The target is a MarR-family transcriptional regulator from Clostridium: MGKNTQCVGRYISMLYRASNCYINKELCKYGIGSGQYIFLLYVFNNNGCNQEEISTVLNIDKGTTARALQKLEKEGYINKEIDKNDRRINHIIITKKGSEIKNIIIKILNSWEKMLYSDFTEKEKKELLKLLEKASLNCHNYKAK

The starting antibody Fv, with heavy (HC) and light (LC) chains each numbered sequentially: VH: QVQLQESGPGLVKPSETLSLTCTVSGFSFYGQRFHWVRQAPGKGLEWLGVIYDDGTTEYNTPFTSRLTISVDTSKNQFSLKLSSVTAADTAVYYCAREFYFVMNHWGQGTLVTVSS VL: EIVLTQSPDFQSVTPKEKVTITCRASQSVKLFLHWYQQKPDQSPKLLIKHASVLNSGIPSRFSGSGSGTDFTLTINSLEAEDAATYYCQQAFKYPYTFGQGTKLEIK

Predicted complex (target, then binder):
């Protein structure tokens, strides 16, 4: 009789669903949720970037990227501007409303991480971050459809 | 708008400690990583190390015994201390901000000369 | 440590010509390879991120390609202001490392 199968994928899925649940609850009154916030954080740090850049850098498929950006535009957090030399390129511009929600998003993420690490030592917290980064870099070339 | 500015003494005596500060304006430190990179006169770029917003550090191997990078989030600053300096440590020192594995904002650099 | 080797070390070029600079990594860095331009007495300027993504505000005559161990920076129709030193840099594994640089001069 084998021991419990402990695959990392089970815990990754549990953490992903828990974080999504928390973030969706906290952001719903702003018209966005877990499907949009990472894109908005990217634009905060790369104002004027093109849409394909976001998909490539975040390693998220083009369809998901397009839908998230469309929702952010509808809610007034970003504007799309067509490149004057290539109509297939959209430049993503943060709005004033978008700039104002930045600290709210960061506060929500900090509160989530405080709960996550509530009984961790500082050594355990730093080691987990290092190991998750290493694993994430190994998977970066894999793109979701 | 994100801006980074290096500050500190431009002249340091051999065997003493080089101490620099990078002041960051225009954003919070959350999820950001901050680097020190140097360039000796006429030479290429050399990565010294990184500090995370939580104080976690990684140092380039030759500097592990001499280099300390620290952060003070209340002052929006991070700093570099390099002990036991020699003339080989004469360089322009840059601070830089990393987002998603890219050092996309750089300070203008400050020259530090190690001389008697 | 991942060593990045650029080629050529130096090139004197005529305006309007196509310039190609290569960067070879000692082990795979996947797509975590970036290109910088540095002019005298200036800090490095990001040109290309993640091998092929043009940074905002960089002229379209610059492009990047490659993955794994072999990367290329291309300048189509060189301009006089492109005279500079160019560095590749990997961000796949600490310590981050730079290529030795490629200096371009106008003939």
């Amino acid at each position: 009789m084998g021991k419990n199968t402990q695959c990392v994928g089970r815990y990754i899925s549990m953490l992903y669903r828990a974080s999504n649940c928390y973030i969706n609850k906290e952001l719903c009154k702003y018209g966005i949720g877990s499907g949009q916030y990472i894109f908005l954080l990217y634009v905060f740090n790369n104002n004027g970037c093109n849409q394909e850049e976001i998909s490539t850098v975040l390693n998220i498929d083009k369809g998901t990227t397009a839908r998230a950006l469309q929702k952010l535009e509808k809610e007034g957090y970003i504007n799309k501007e067509i490149d004057k030399n290539d109509r297939r390129i959209n430049h993503i511009i943060i709005t004033k409303k978008g700039s104002e929600i930045k600290n709210i998003i960061i506060k929500i993420l900090n509160s989530w991480e405080k709960m996550l690490y509530s009984d961790f030592t500082e050594k355990e917290k730093k080691e987990l971050l290092k190991l998750l980064e290493k694993a994430s870099l190994n998977c970066h070339n894999y793109k979701a459809k | 708008q994100v801006q980074l500015q290096e500050s500190g003494p431009g002249l340091v005596k051999p065997s003493e400690t080089l101490s620099l500060t990078c002041t960051v304006s225009g954003f919070s430190f959350y999820g950001q990583r901050f680097h020190w990179v140097r360039q000796a006169p006429g030479k290429g770029l050399e990565w010294l190390g990184v500090i995370y917003d939580d104080g976690t550090t990684e140092y380039n191997t030759p500097f592990t015994s001499r280099l300390t990078i620290s952060v003070d989030t209340s002052k929006n600053q991070f700093s570099l201390k390099l002990s036991s300096v020699t003339a080989a440590d004469t360089a322009v020192y840059y601070c830089a901000r990393e987002f998603y594995f890219v050092m996309n904002h750089w300070g203008q650099g400050t020259l530090v000369t190690v001389s008697s | 440590e991942i060593v990045l080797t650029q080629s050529p070390d130096f090139q004197s070029v005529t305006p309007k010509e196509k310039v190609t600079i290569t960067c070879r990594a000692s082990q795979s860095v996947k797509l975590f390879l970036h290109w910088y331009q540095q002019k005298p007495d200036q800090s490095p300027k990001l040109l290309i991120k993640h091998a092929s993504v043009l940074n905002s505000g960089i002229p379209s005559r610059f492009s990047g390609s490659g993955s794994g161990t072999d990367f290329t920076l291309t300048i189509n129709s060189l301009e006089a202001e492109d005279a500079a030193t160019y560095y590749c840099q990997q961000a796949f594994k600490y310590p981050y490392t730079f290529g030795q640089g490629t200096k371009l001069e106008i003939k």

All structures and binding effects described here come from computation, not from experiment.

## LC Lys30→Gln

Predicted affinity is much lower with LC Lys30→Gln. In the parent, meaning the best design so far, this CDR-L1 lysine hydrogen-bonds to the backbone of target Asn138 and packs against Asn141. The mutant cannot be placed reliably, but the shorter, neutral glutamine may fail to keep those contacts.

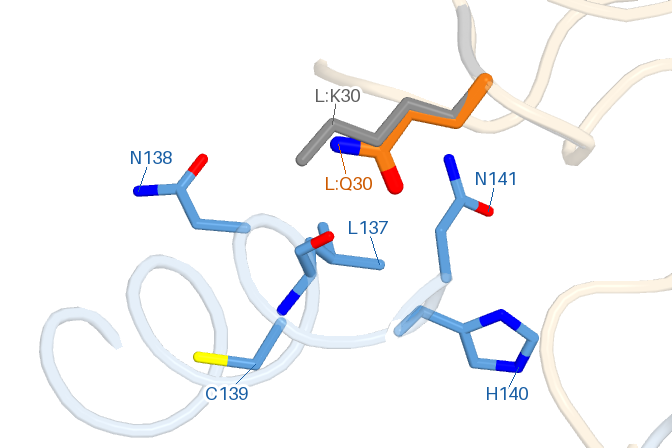
LC Lys30→Gln laid onto the parent's pose near target Leu137 to Asn141, with the old side chain gray, the new orange and the target blue. In every panel, a dashed line is a polar contact in that particular model; the text goes by what most predictions agree on, which may be fewer bonds.

## HC Phe99→Gln

HC Phe99→Gln also lowers predicted affinity sharply. The CDR-H3 phenylalanine rests against target Tyr42 and Asn45, whereas the mutant's binding mode is uncertain. A flexible amide probably cannot replace the ring's broad surface.

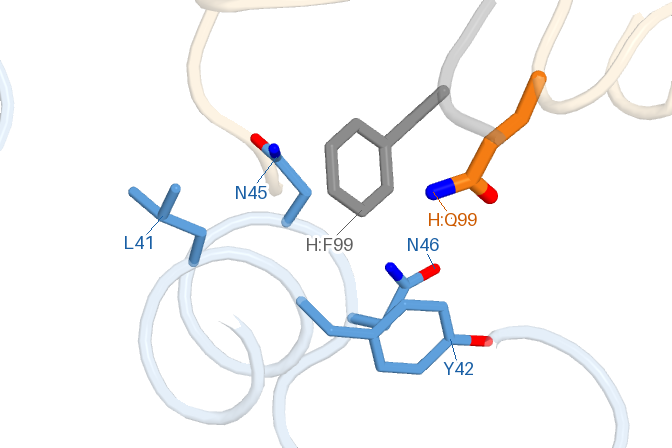
HC Phe99→Gln with target Leu41, Tyr42, Asn45 and Asn46.

## HC His105→Leu

With HC His105→Leu, predicted affinity hardly moves. This CDR-H3 histidine only grazes target Asn45, and leucine makes no lasting contact, so little seems to be at stake. Histidine stays.

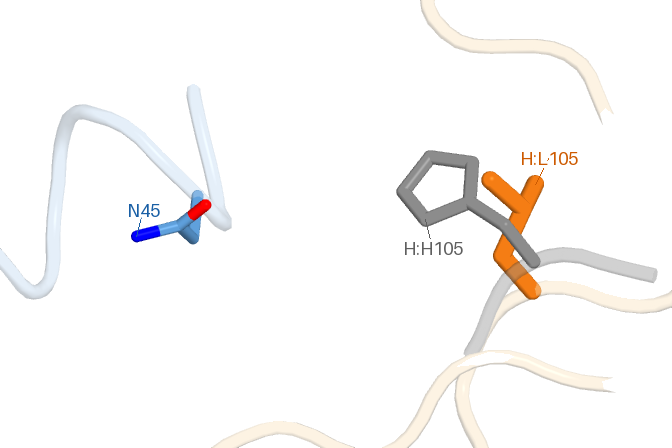
HC His105→Leu with target Asn45.

## LC Lys49→Trp

The LC Lys49→Trp mutant has far lower predicted affinity. Although a framework residue, the lysine packs against target Glu53 and forms a salt bridge with it. No dependable pose emerges for the mutant; lost charge and added bulk are both plausible causes.

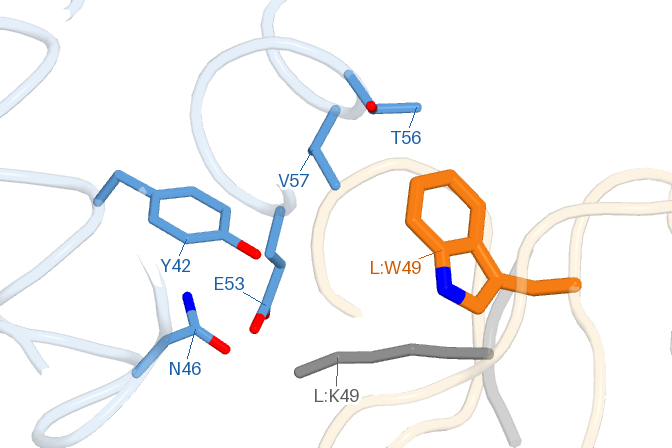
LC Lys49→Trp with target Tyr42, Asn46, Glu53, Thr56 and Val57.

## LC Leu54→Ile

Predicted affinity is about the same after LC Leu54→Ile. Either side chain at this CDR-L2 position merely brushes target Glu53, which may explain why the branching matters little. The parent keeps leucine.

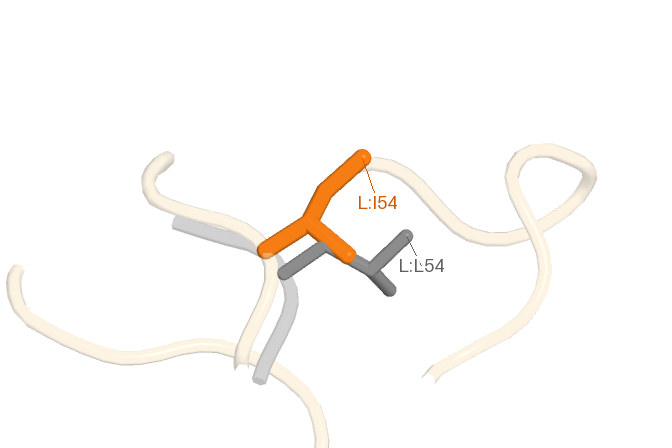
LC Leu54→Ile, with no target residue near enough to draw.

## HC Tyr30→Gln

HC Tyr30→Gln gives lower predicted affinity. The CDR-H1 tyrosine lies along a target helix, touching Ile106, Leu109, Asn110 and Glu113 and hydrogen-bonding to the last. The mutant's placement is uncertain, but glutamine presumably covers the hydrophobic residues less well.

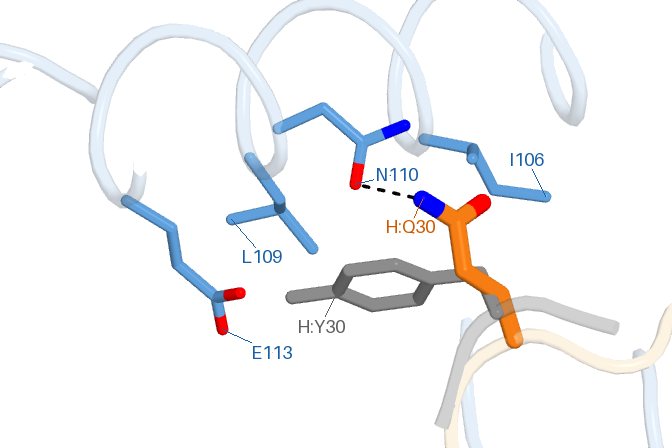
HC Tyr30→Gln with target Ile106, Leu109, Asn110 and Glu113.

## HC Ser28→Asn

HC Ser28→Asn leaves predicted affinity essentially unchanged. The CDR-H1 serine scarcely reaches target Ile106, while asparagine leans on target Lys102. A new contact need not be a useful one, and serine is retained.

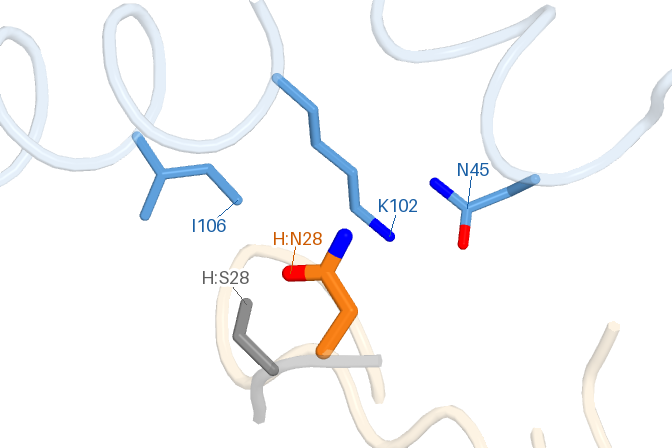
HC Ser28→Asn with target Asn45, Lys102 and Ile106.

## HC Phe99→Tyr

Predicted affinity is higher with HC Phe99→Tyr, and this mutant becomes the parent. Tyrosine preserves the ring's packing against target Tyr42 and Asn45. Elsewhere, LC Lys30 gains packing with target Asn138, and LC Leu31 with target Asn141. The hydroxyl makes no hydrogen bond to the target in this model, so the local contacts do not explain the gain.

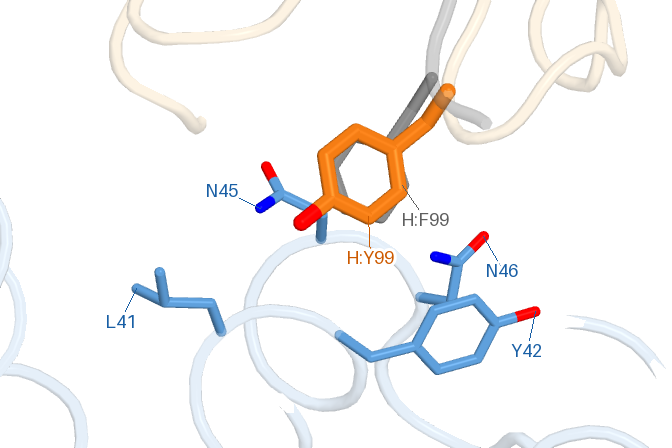
HC Phe99→Tyr with target Leu41, Tyr42, Asn45 and Asn46.

## HC Phe101→Trp

HC Phe101→Trp raises predicted affinity and is carried forward. The CDR-H3 phenylalanine sits against target Glu133 and Leu137; tryptophan hydrogen-bonds to Glu133 and packs against Leu137 and His140. Indole offers both a larger surface and an NH donor, which likely suits this partly acidic, partly hydrophobic patch. Meanwhile, HC Tyr99 gains a hydrogen bond to target Asn45, and HC Tyr52 loses its bond to target Glu133.

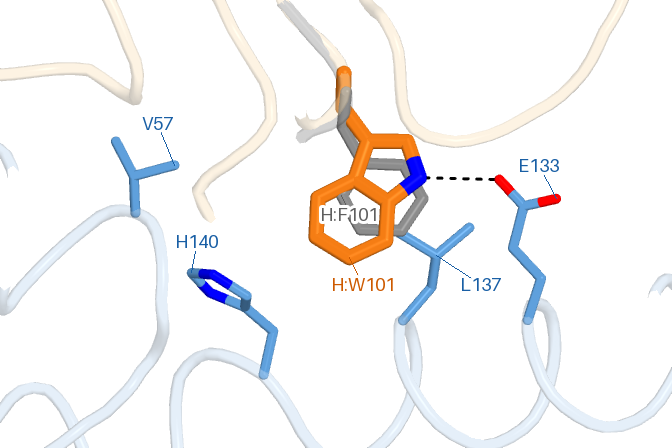
HC Phe101→Trp with target Val57, Glu133, Leu137 and His140.

## HC Tyr30→Ile and HC Gln32→His

Together, HC Tyr30→Ile and HC Gln32→His lower predicted affinity. Isoleucine still touches target Ile106 but loses the tyrosine's contact with Leu109 and hydrogen bond to Glu113. Histidine, also in CDR-H1, keeps the glutamine's hydrogen bond to target Asn45, though HC Arg97 loses its bond to that residue's backbone. Losing tyrosine is a plausible cause, given HC Tyr30→Gln, but this mutant cannot separate the two mutations.

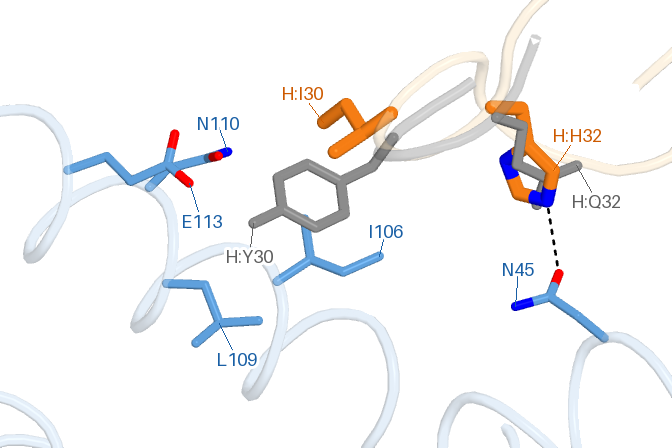
HC Tyr30→Ile and HC Gln32→His with target Asn45, Ile106, Leu109, Asn110 and Glu113.

## HC Tyr99→Ile

For HC Tyr99→Ile, predicted affinity is lower than the parent's. Isoleucine still packs against target Asn45 but gives up the hydrogen bond to it and the contact with Tyr42. HC Tyr30 also loses its hold on target Leu109 and its bond to Glu113, and HC Gln32 its bond to Asn45. Alongside the glutamine mutant, this suggests that HC position 99 needs an aromatic ring.

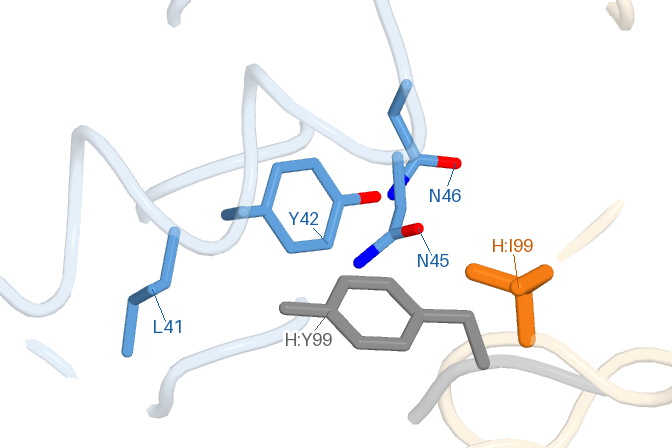
HC Tyr99→Ile with target Leu41, Tyr42, Asn45 and Asn46.

## HC Tyr52→Trp and LC Val53→Ile

Combining HC Tyr52→Trp with LC Val53→Ile gives higher predicted affinity, and both pass into the parent. In CDR-H2, tyrosine by now only skims target Glu133, whereas tryptophan packs against target Leu129. In CDR-L2, isoleucine meets target Glu53 and Thr56, as valine does. Target Lys130 gains packing from HC Thr56 and HC Glu58, plus a hydrogen bond from the HC Thr57 backbone. The larger side chains may fill the interface better, but neither can be credited alone.

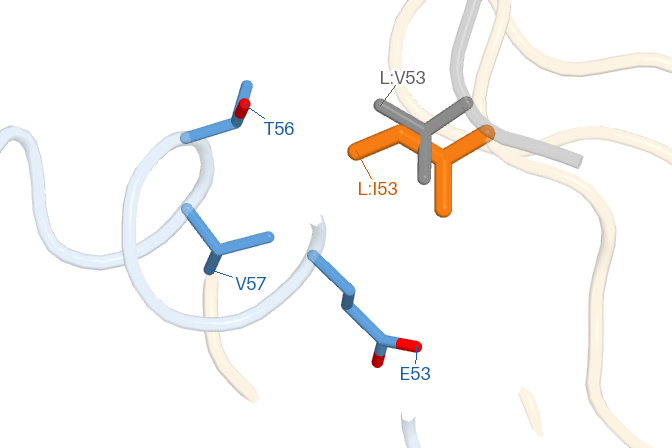
LC Val53→Ile with target Glu53, Thr56 and Val57.

## HC Arg33→Lys

Predicted affinity holds level with HC Arg33→Lys, so arginine stays. Either CDR-H1 residue forms a salt bridge with target Glu133, suggesting that charge matters more than shape. In the mutant, HC Glu98 comes close to the like-charged Glu133, and HC Trp101 loses packing with target Glu133 and Ser136, at no evident net cost.

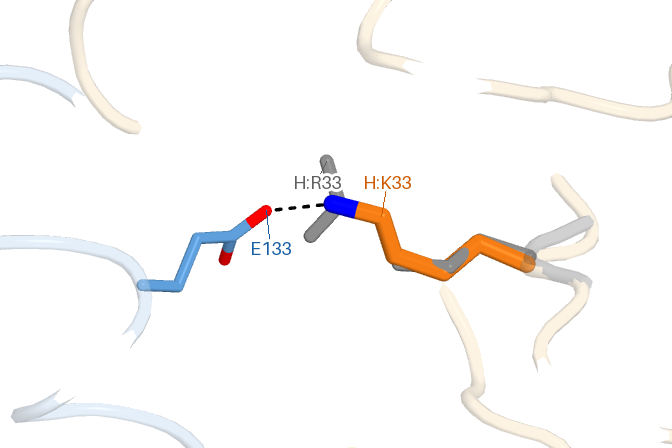
HC Arg33→Lys with target Glu133.

## LC Phe92→Tyr

LC Phe92→Tyr makes no appreciable difference to predicted affinity and is not kept. Both CDR-L3 rings rest on target Leu137. The hydroxyl adds a hydrogen bond to target Asn138, while HC Arg97 loses one to target Asn45; these changes may cancel.

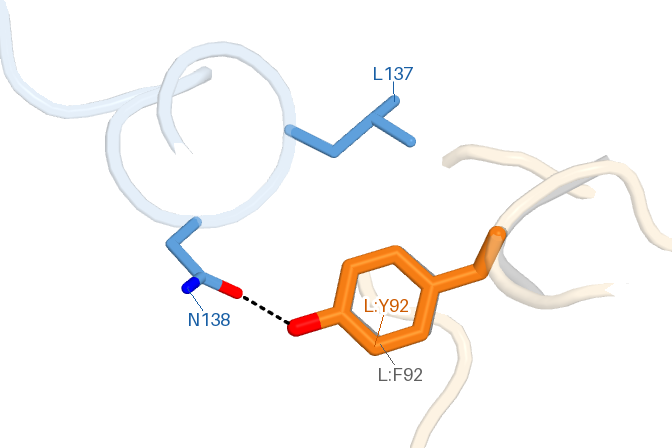
LC Phe92→Tyr with target Leu137 and Asn138.

## What the target wants

The best design carries HC Tyr52→Trp, HC Phe99→Tyr, HC Phe101→Trp and LC Val53→Ile. Its predicted affinity is much higher than the starting design's, and its interface is modelled with confidence.

Its sequence is: VH: QVQLQESGPGLVKPSETLSLTCTVSGFSFYGQRFHWVRQAPGKGLEWLGVIWDDGTTEYNTPFTSRLTISVDTSKNQFSLKLSSVTAADTAVYYCAREYYWVMNHWGQGTLVTVSS VL: EIVLTQSPDFQSVTPKEKVTITCRASQSVKLFLHWYQQKPDQSPKLLIKHASILNSGIPSRFSGSGSGTDFTLTINSLEAEDAATYYCQQAFKYPYTFGQGTKLEIK

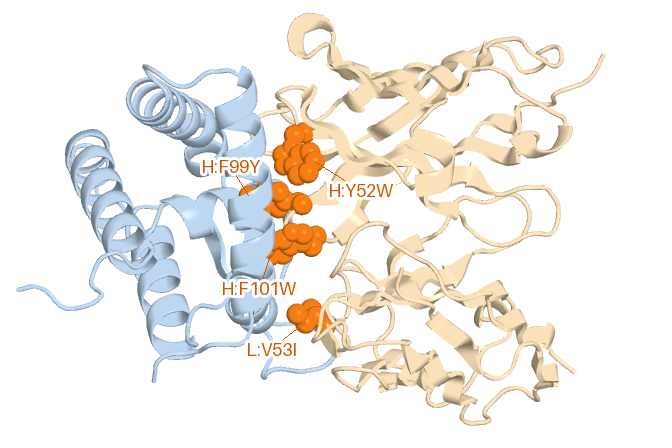
The final complex, with the target pale blue, the binder pale orange and the mutated side chains as orange spheres.

The predictions favor aromatic side chains that both pack and donate a hydrogen bond: HC Tyr99 at target Tyr42 and Asn45, HC Trp101 at target Glu133 and Leu137, and HC Tyr30 along the target helix from Ile106 to Glu113. They also favor keeping LC Lys49 opposite target Glu53 and LC Lys30 beside the backbone of target Asn138. Either arginine or lysine serves at HC position 33, while HC Trp52 and LC Ile53 are supported only as a pair.

The models argue against glutamine or isoleucine at HC position 99, against giving up HC Tyr30, and against glutamine at LC position 30 or tryptophan at LC position 49. The mutations tried at the rim, at HC positions 28 and 105 and LC position 54, bring no predicted benefit, and an extra hydrogen bond alone is no guarantee of one.